# A minibinder on the strands of MORN repeat-containing protein 4

The surface that the binder covered on MORN repeat-containing protein 4 was a stretch of strands and loops, rich in aromatic side chains and dotted with glycines and charged residues. The binder, 91 residues long, met it mainly through its third helix, with support from its second.

Target sequence: MMEGIQTGVVKCGGYRYDDGTRYIGDWNQRGQKHGMGSMMFSDGTRYDGAFSNGVCSGLGVMCFPDGAKYEGEFMQGWFHGHGVFWRSDGMKYEGEFRGGRIWGLGLITFSDQSHGFPRNEGFFQDCRLVRKKRCPEVIQRAQKVALMARAQCDQGN

Starting binder: MSEEERKEAKKILEEILELIEIQLTEDLTEEEALKIASKIYDLFQKMRNIPIPEFEYAFYKAQAIVAGMAVDREKALKELRKLLKKVRKKM

Here is the predicted structure of the unmutated complex.
Amino acid sequence: MMEGIQTGVVKCGGYRYDDGTRYIGDWNQRGQKHGMGSMMFSDGTRYDGAFSNGVCSGLGVMCFPDGAKYEGEFMQGWFHGHGVFWRSDGMKYEGEFRGGRIWGLGLITFSDQSHGFPRNEGFFQDCRLVRKKRCPEVIQRAQKVALMARAQCDQGN
Amino acid sequence: MSEEERKEAKKILEEILELIEIQLTEDLTEEEALKIASKIYDLFQKMRNIPIPEFEYAFYKAQAIVAGMAVDREKALKELRKLLKKVRKKM
């Protein structure tokens, strides 16, 4: 780390934490992760995407070592807004998140490509389907947001 | 980073995971679930001022576990308890 450089602008650079976690990306004036970056945690978890004031915020992709993945919007470290989540066994949710939980309109797809019976599409609260409702526009938006998150990572490399 | 900051971050993360465990094990009303979610949010705001990546990944992992509970709550609970045990062992 270059000491004494304080320009009032975002800069790009790498950092290695004591536990082996690595970050490469932009930083703000306070020495916090900011802008675009990539973080590889010591357990093998990876994040590629936007940061704000030290936390994942904006569009990003988070991959876990067991194969689970989230592609979508983050707010202050939370899965939030529109996104696509894959569980390690192949189950998928496409739709809205709030505060890290499945909350809002969306669709669950099981590993066999079915949506269950009755169909798991509609309004979710706290990860439970509470009202069945077709919501193709929300599903398409979640897919688009996930694609944008992936594309931003490919472009940033 | 001081040992006091590390202990505080670990304690906050443990409390967050324990609250998530309640969400997975209890039949909560909507009001109760929202109160727990609000408390988790407040705790995370305190923790983000302490950049300890080995605790930070646990927060993201916990969110993935919670997202999976929509289909298999028992699997989510098992995974969360493994994560909590792992966090408690650090330091």

All structures and binding effects were computed, and none was measured. Each round made changes to the running best, initially the starting binder.

## Round 1

Binding was evaluated for p.Phe44Gln, p.Ala64Tyr and p.Lys75Ser, which together were predicted to hurt it greatly. Binder Ala64 had nestled against target Phe64 and Phe85; tyrosine met only Phe64, and the binder shifted. Its residue 44 moved from target Gly77 to Trp78. Crowding by the new ring was a plausible cause, though not an isolated one.

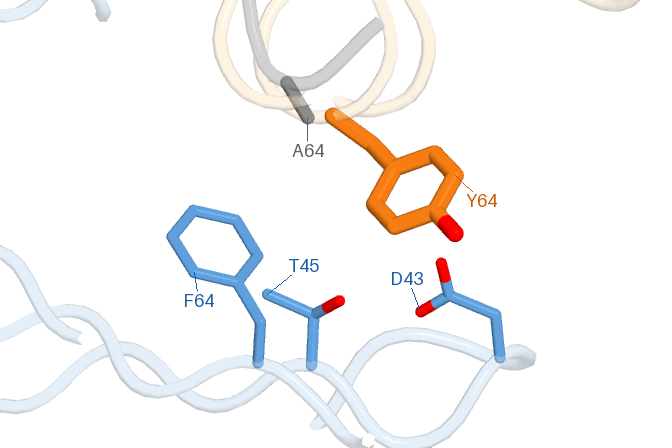
The p.Ala64Tyr change near target Asp43, Thr45 and Phe64, with the old binder overlaid on the new pose (old side chain gray, new orange, target blue). The close-ups each come from a single predicted structure, whose polar contacts are dashed; the description keeps to bonds found in a majority of the models.

## Round 2

With p.Ala33Ser introduced, binding was expected to stay about the same. The new hydroxyl hydrogen-bonded to target Asp126, perhaps merely replacing bonds to water. The change was not kept.

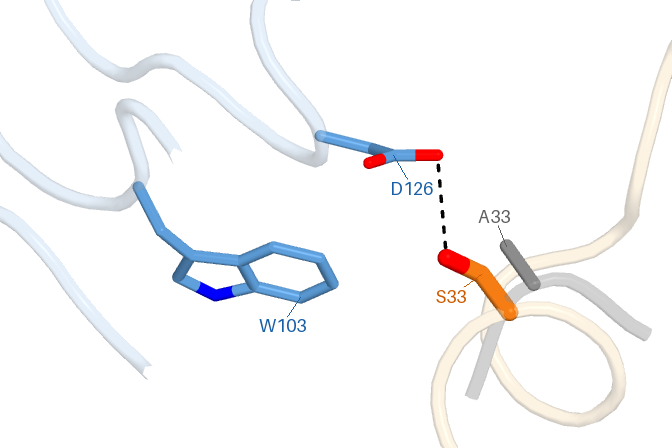
The p.Ala33Ser change beside target Trp103 and Asp126.

## Round 3

As for p.Gln63Pro, p.Ala64Leu and p.Arg73Glu, predicted binding suffered severely. No reliable complex emerged. Binder Gln63 had hydrogen-bonded to the backbone of target Gly77 and Phe79; proline cannot supply those bonds and tends to disrupt helices, which may have contributed.

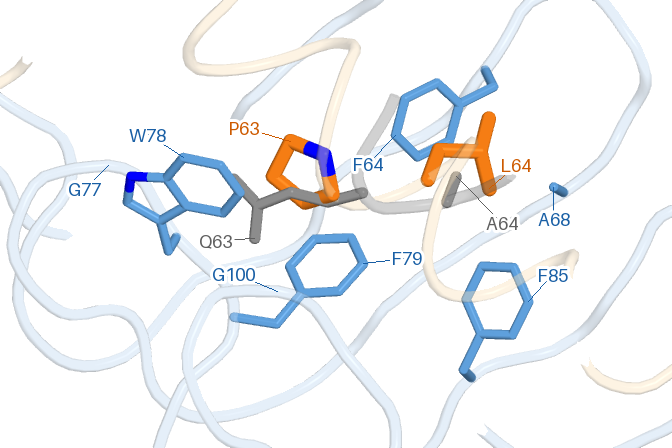
The p.Gln63Pro and p.Ala64Leu changes with target Phe64, Gly77, Trp78, Phe79 and Phe85.

## Round 4

For p.Glu54Lys, p.Tyr57Phe and p.Met69Leu, the direction of computed binding was downward. Lysine removed a like-charge pairing with target Asp19, but leucine lost methionine's packing against target Asp126 and Cys127. Binder Lys61 also lost its salt bridge to target Asp66. These losses apparently outweighed the relief.

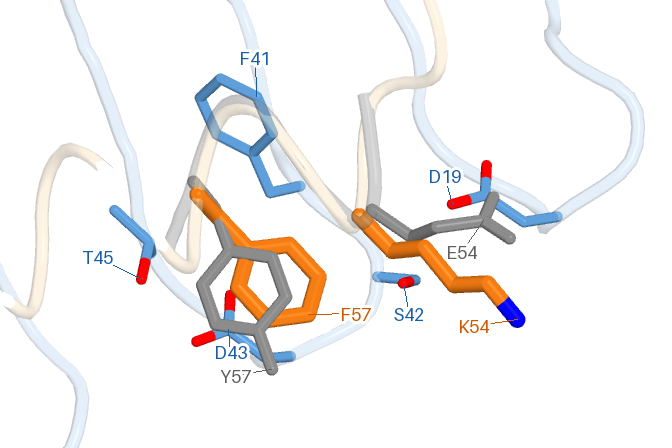
The p.Tyr57Phe and p.Glu54Lys changes near target Asp19, Phe41 and Asp43.

## Round 5

Per the model, p.Gln23Ile, p.Phe44Leu and p.Gln45Arg probably impaired recognition badly. Binder residue 44 traded target Gly77 for Trp78, and the pose moved. Binder Asp27 lost its salt bridge to target Arg128 and binder Arg48 left target Val55, suggesting a cost spread across the interface.

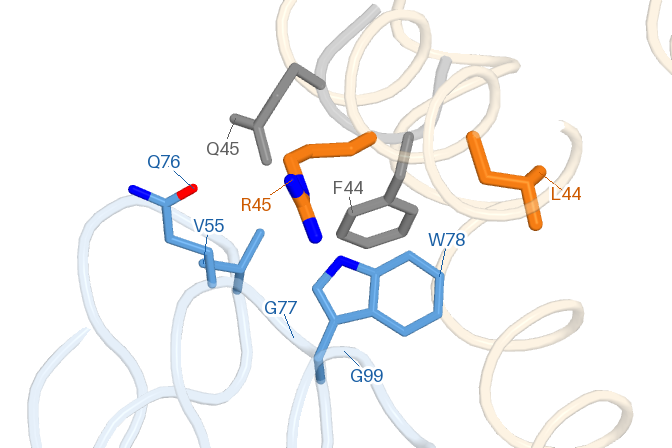
The p.Phe44Leu and p.Gln45Arg changes near target Val55, Gln76, Gly77 and Trp78.

## Round 6

In the variant carrying p.Tyr41Lys, p.Phe59Trp and p.Ala64Leu, modelled binding was far weaker than in the running best. The binder could not be placed with confidence. Its Tyr41 and Phe59 had both rested on target Trp78, so disturbed aromatic packing was a possible cause, as was bulk at binder position 64.

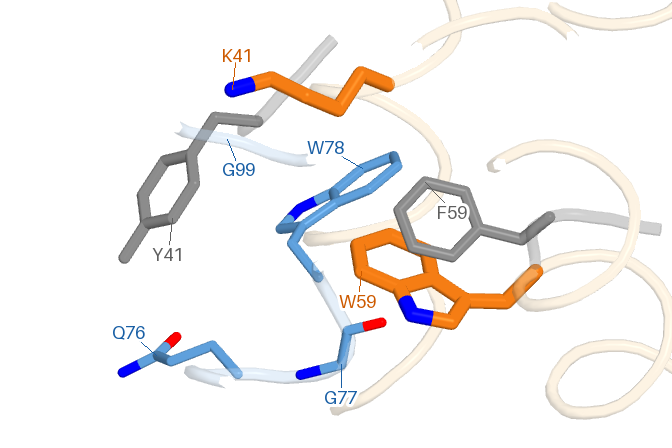
The p.Phe59Trp and p.Tyr41Lys changes with target Gln76, Gly77, Trp78 and Gly99.

## Round 7

Evaluated together, p.Tyr41Lys, p.Ala64His and p.Val66Ile hurt predicted binding considerably. Histidine, like tyrosine earlier, reached target Phe64 but not Phe85, and the pose shifted. Lysine gave up the contact with target Trp78, although isoleucine gained one. The space around binder position 64 again seemed too tight for a ring.

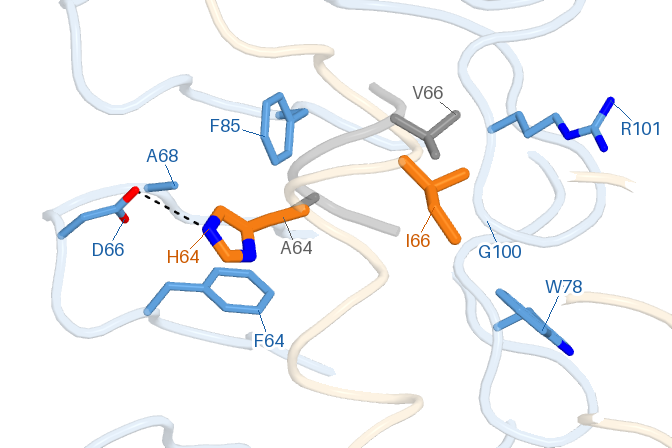
The p.Ala64His and p.Val66Ile changes near target Phe64, Trp78, Phe85 and Arg101.

## Round 8

Once p.Ala33Asp, p.Pro51Val and p.Ala70Glu were introduced, binding was expected to weaken. The aspartate sat close to target Asp126, where repulsion was likely. The glutamate lay against target Cys127 and Arg128, possibly competing with binder Asp27, whose salt bridge to that arginine disappeared.

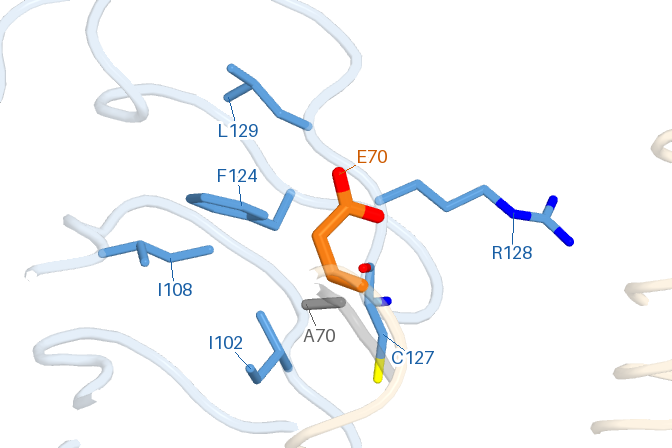
The p.Ala70Glu change near target Ile102, Cys127 and Arg128.

## Round 9

In the case of p.Gln23Phe, p.Ala33Leu and p.Met69Leu, computed binding suffered heavily. Phenylalanine gained packing against target Arg101, but binder Leu69 only grazed target Cys127, and the salt bridge to target Arg128 was lost. As in round 4, branched leucine seemed to lack methionine's reach.

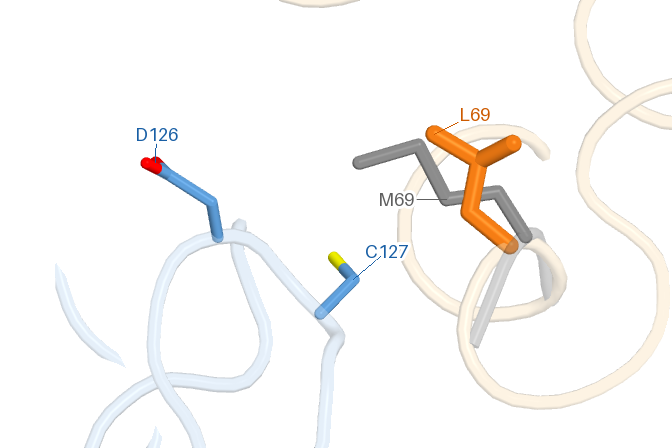
The p.Met69Leu change beside target Asp126 and Cys127.

## Round 10

With p.Leu34Val, p.Ala37Tyr and p.Gln63Phe, predicted binding moved sharply downward. Phenylalanine still lay against target Trp78 but could not reproduce glutamine's hydrogen bonds to the target backbone, while the shorter valine lost target Trp103. Tyrosine's new packing against target Arg98, Gly99 and Arg101 evidently did not compensate.

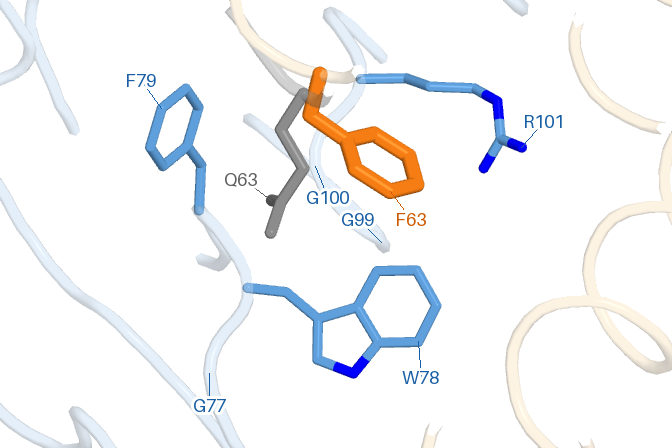
The p.Gln63Phe change among target Gly77, Trp78, Phe79 and Gly100.

## Round 11

According to the model, p.Glu30Lys, p.Ala64Leu and p.Lys75Ala probably impaired recognition severely. There was no trustworthy pose from which to read contacts. All three variants with binder Leu64 had ended this way despite different accompanying changes, implicating its size without proving the point.

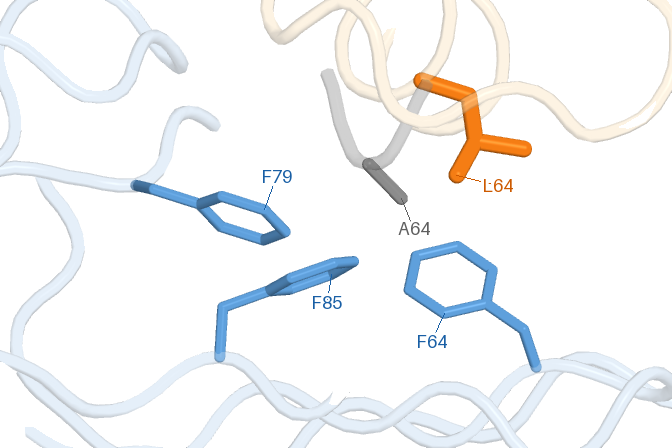
The p.Ala64Leu change with target Phe64, Phe79 and Phe85.

## Round 12

In the variant with p.Glu30Ala, p.Glu56Asp and p.Lys75Gln, predicted binding was far stronger than in the running best. Binder Asp56 kept the contact with target Phe41, added Met39 and formed a salt bridge with target Lys33. Binder Ala30 settled against target Arg98 and Trp103, and glutamine removed a positive charge near target Arg87.

The pose shifted, gaining backbone hydrogen bonds to target Arg101 while losing the Arg128 salt bridge and some Trp78 contacts. Better charge matching may have helped, but no single change could be credited. All three were carried forward.

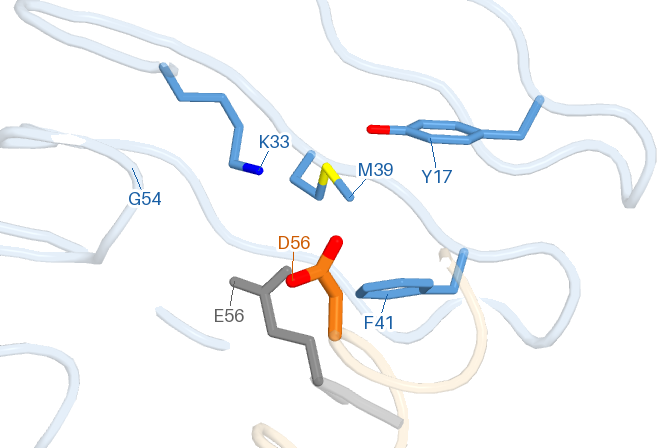
The p.Glu56Asp change near target Lys33, Met39 and Phe41.

## Round 13

Binding was assessed for p.Phe44Tyr, which was predicted to help. Both rings lay against target Gly54 and Val55, so the contacts did not explain the benefit of the hydroxyl. The change joined the running best.

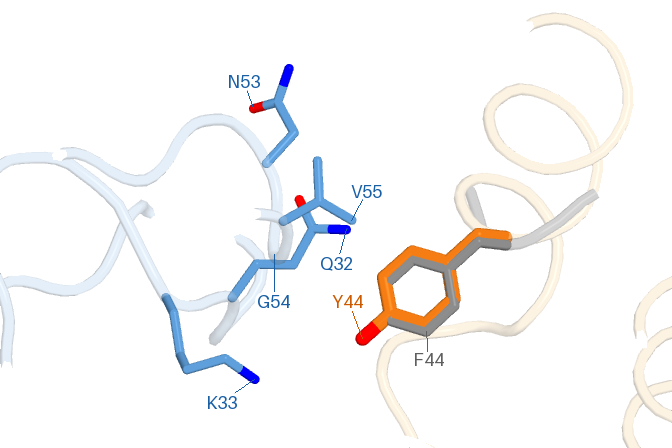
The p.Phe44Tyr change near target Asn53, Gly54 and Val55.

## Round 14

Introducing p.Leu24Lys, p.Leu34Ile and p.Pro51Lys was expected to weaken binding greatly. Binder Leu34 had rested on target His80 and Gly99, whereas isoleucine merely brushed target Arg101. Nearby, binder Ala30 and Ala33 lost their packing against target Arg98 and Gly99, respectively. This end of the second helix seemed to loosen, although binder Lys51 gained target Tyr15.

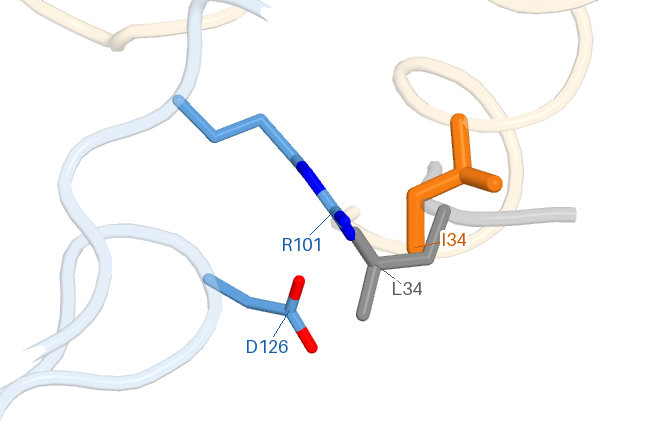
The p.Leu34Ile change near target Arg101 and Asp126, with the old binder overlaid on the new pose.

## Round 15

As for p.Ala37Gln, p.Ile40Lys and p.Tyr57Ala, modelled binding improved. Binder Gln37 left target Trp78 and hydrogen-bonded to target Arg101 and the Gly99 backbone, while binder Lys40 lay against that tryptophan. Binder Ala57 kept target Phe41 but gave up tyrosine's hydrogen bond to target Asp43.

The pose shifted again, bringing binder Tyr41 and Tyr44 onto target Trp78 as binder Gln23 and Thr25 lost their bonds to target Arg101. Fuller enclosure of the tryptophan plausibly helped offset the losses. All three changes were kept.

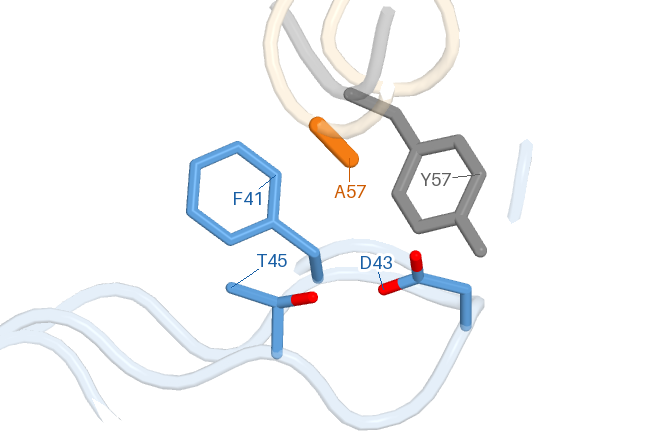
The p.Tyr57Ala change near target Phe41, Asp43 and Thr45.

## Round 16

For p.Tyr41Met, p.Arg48Asn and p.Gln63Trp, the direction of predicted binding was steeply downward. Tryptophan retained glutamine's packing but not its hydrogen bonds to the backbone of target Gly77 and Phe79. Asparagine lost arginine's bond to the backbone of target Asn53, and methionine lost target Gly99. Bulk again appeared a poor substitute for polar pairing.

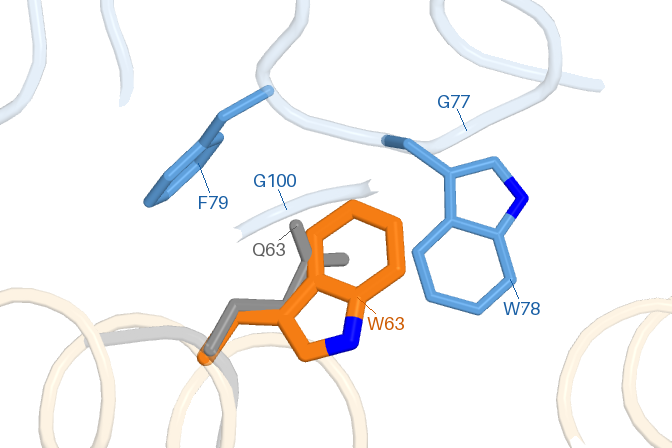
The p.Gln63Trp change among target Gly77, Trp78, Phe79 and Gly100.

## What the target asked of a binder

The best design came from round 15 and was predicted to bind far better than the start. It carried p.Glu30Ala, p.Ala37Gln, p.Ile40Lys, p.Phe44Tyr, p.Glu56Asp, p.Tyr57Ala and p.Lys75Gln.

Final binder: MSEEERKEAKKILEEILELIEIQLTEDLTAEEALKIQSKKYDLYQKMRNIPIPEFDAAFYKAQAIVAGMAVDREQALKELRKLLKKVRKKM

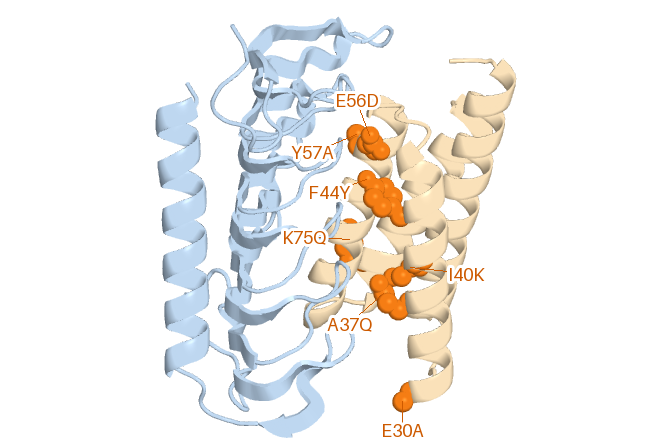
The final complex, with the target pale blue, the binder pale orange and side chains differing from the start as orange spheres.

The predictions favored preserving the core of the third helix: glutamine at binder position 63 to bond with the target backbone, and a small alanine at 64 against target Phe64 and Phe85. Binder Pro53, Tyr60, Ala67 and Val71 supplied hydrophobic packing and binder Lys61 paired with target Asp66, though none was varied. Flexible methionine at binder position 69 maintained contact with target Cys127.

On the second helix, they favored binder Lys40, Tyr41 and Tyr44 around target Trp78, with hydrogen-bonding side chains at binder positions 37 and 48. Only p.Phe44Tyr showed a benefit in isolation. Binder Ala30, Asp56 and Gln75 were favored as a group, although none held a steady contact in the final pose.

Within variants that carried several changes, the predictions disfavored bulk at binder position 64, proline or aromatic rings at 63, leucine at 69, β-branched residues at 34, and added acidic groups near target Asp126 and Cys127.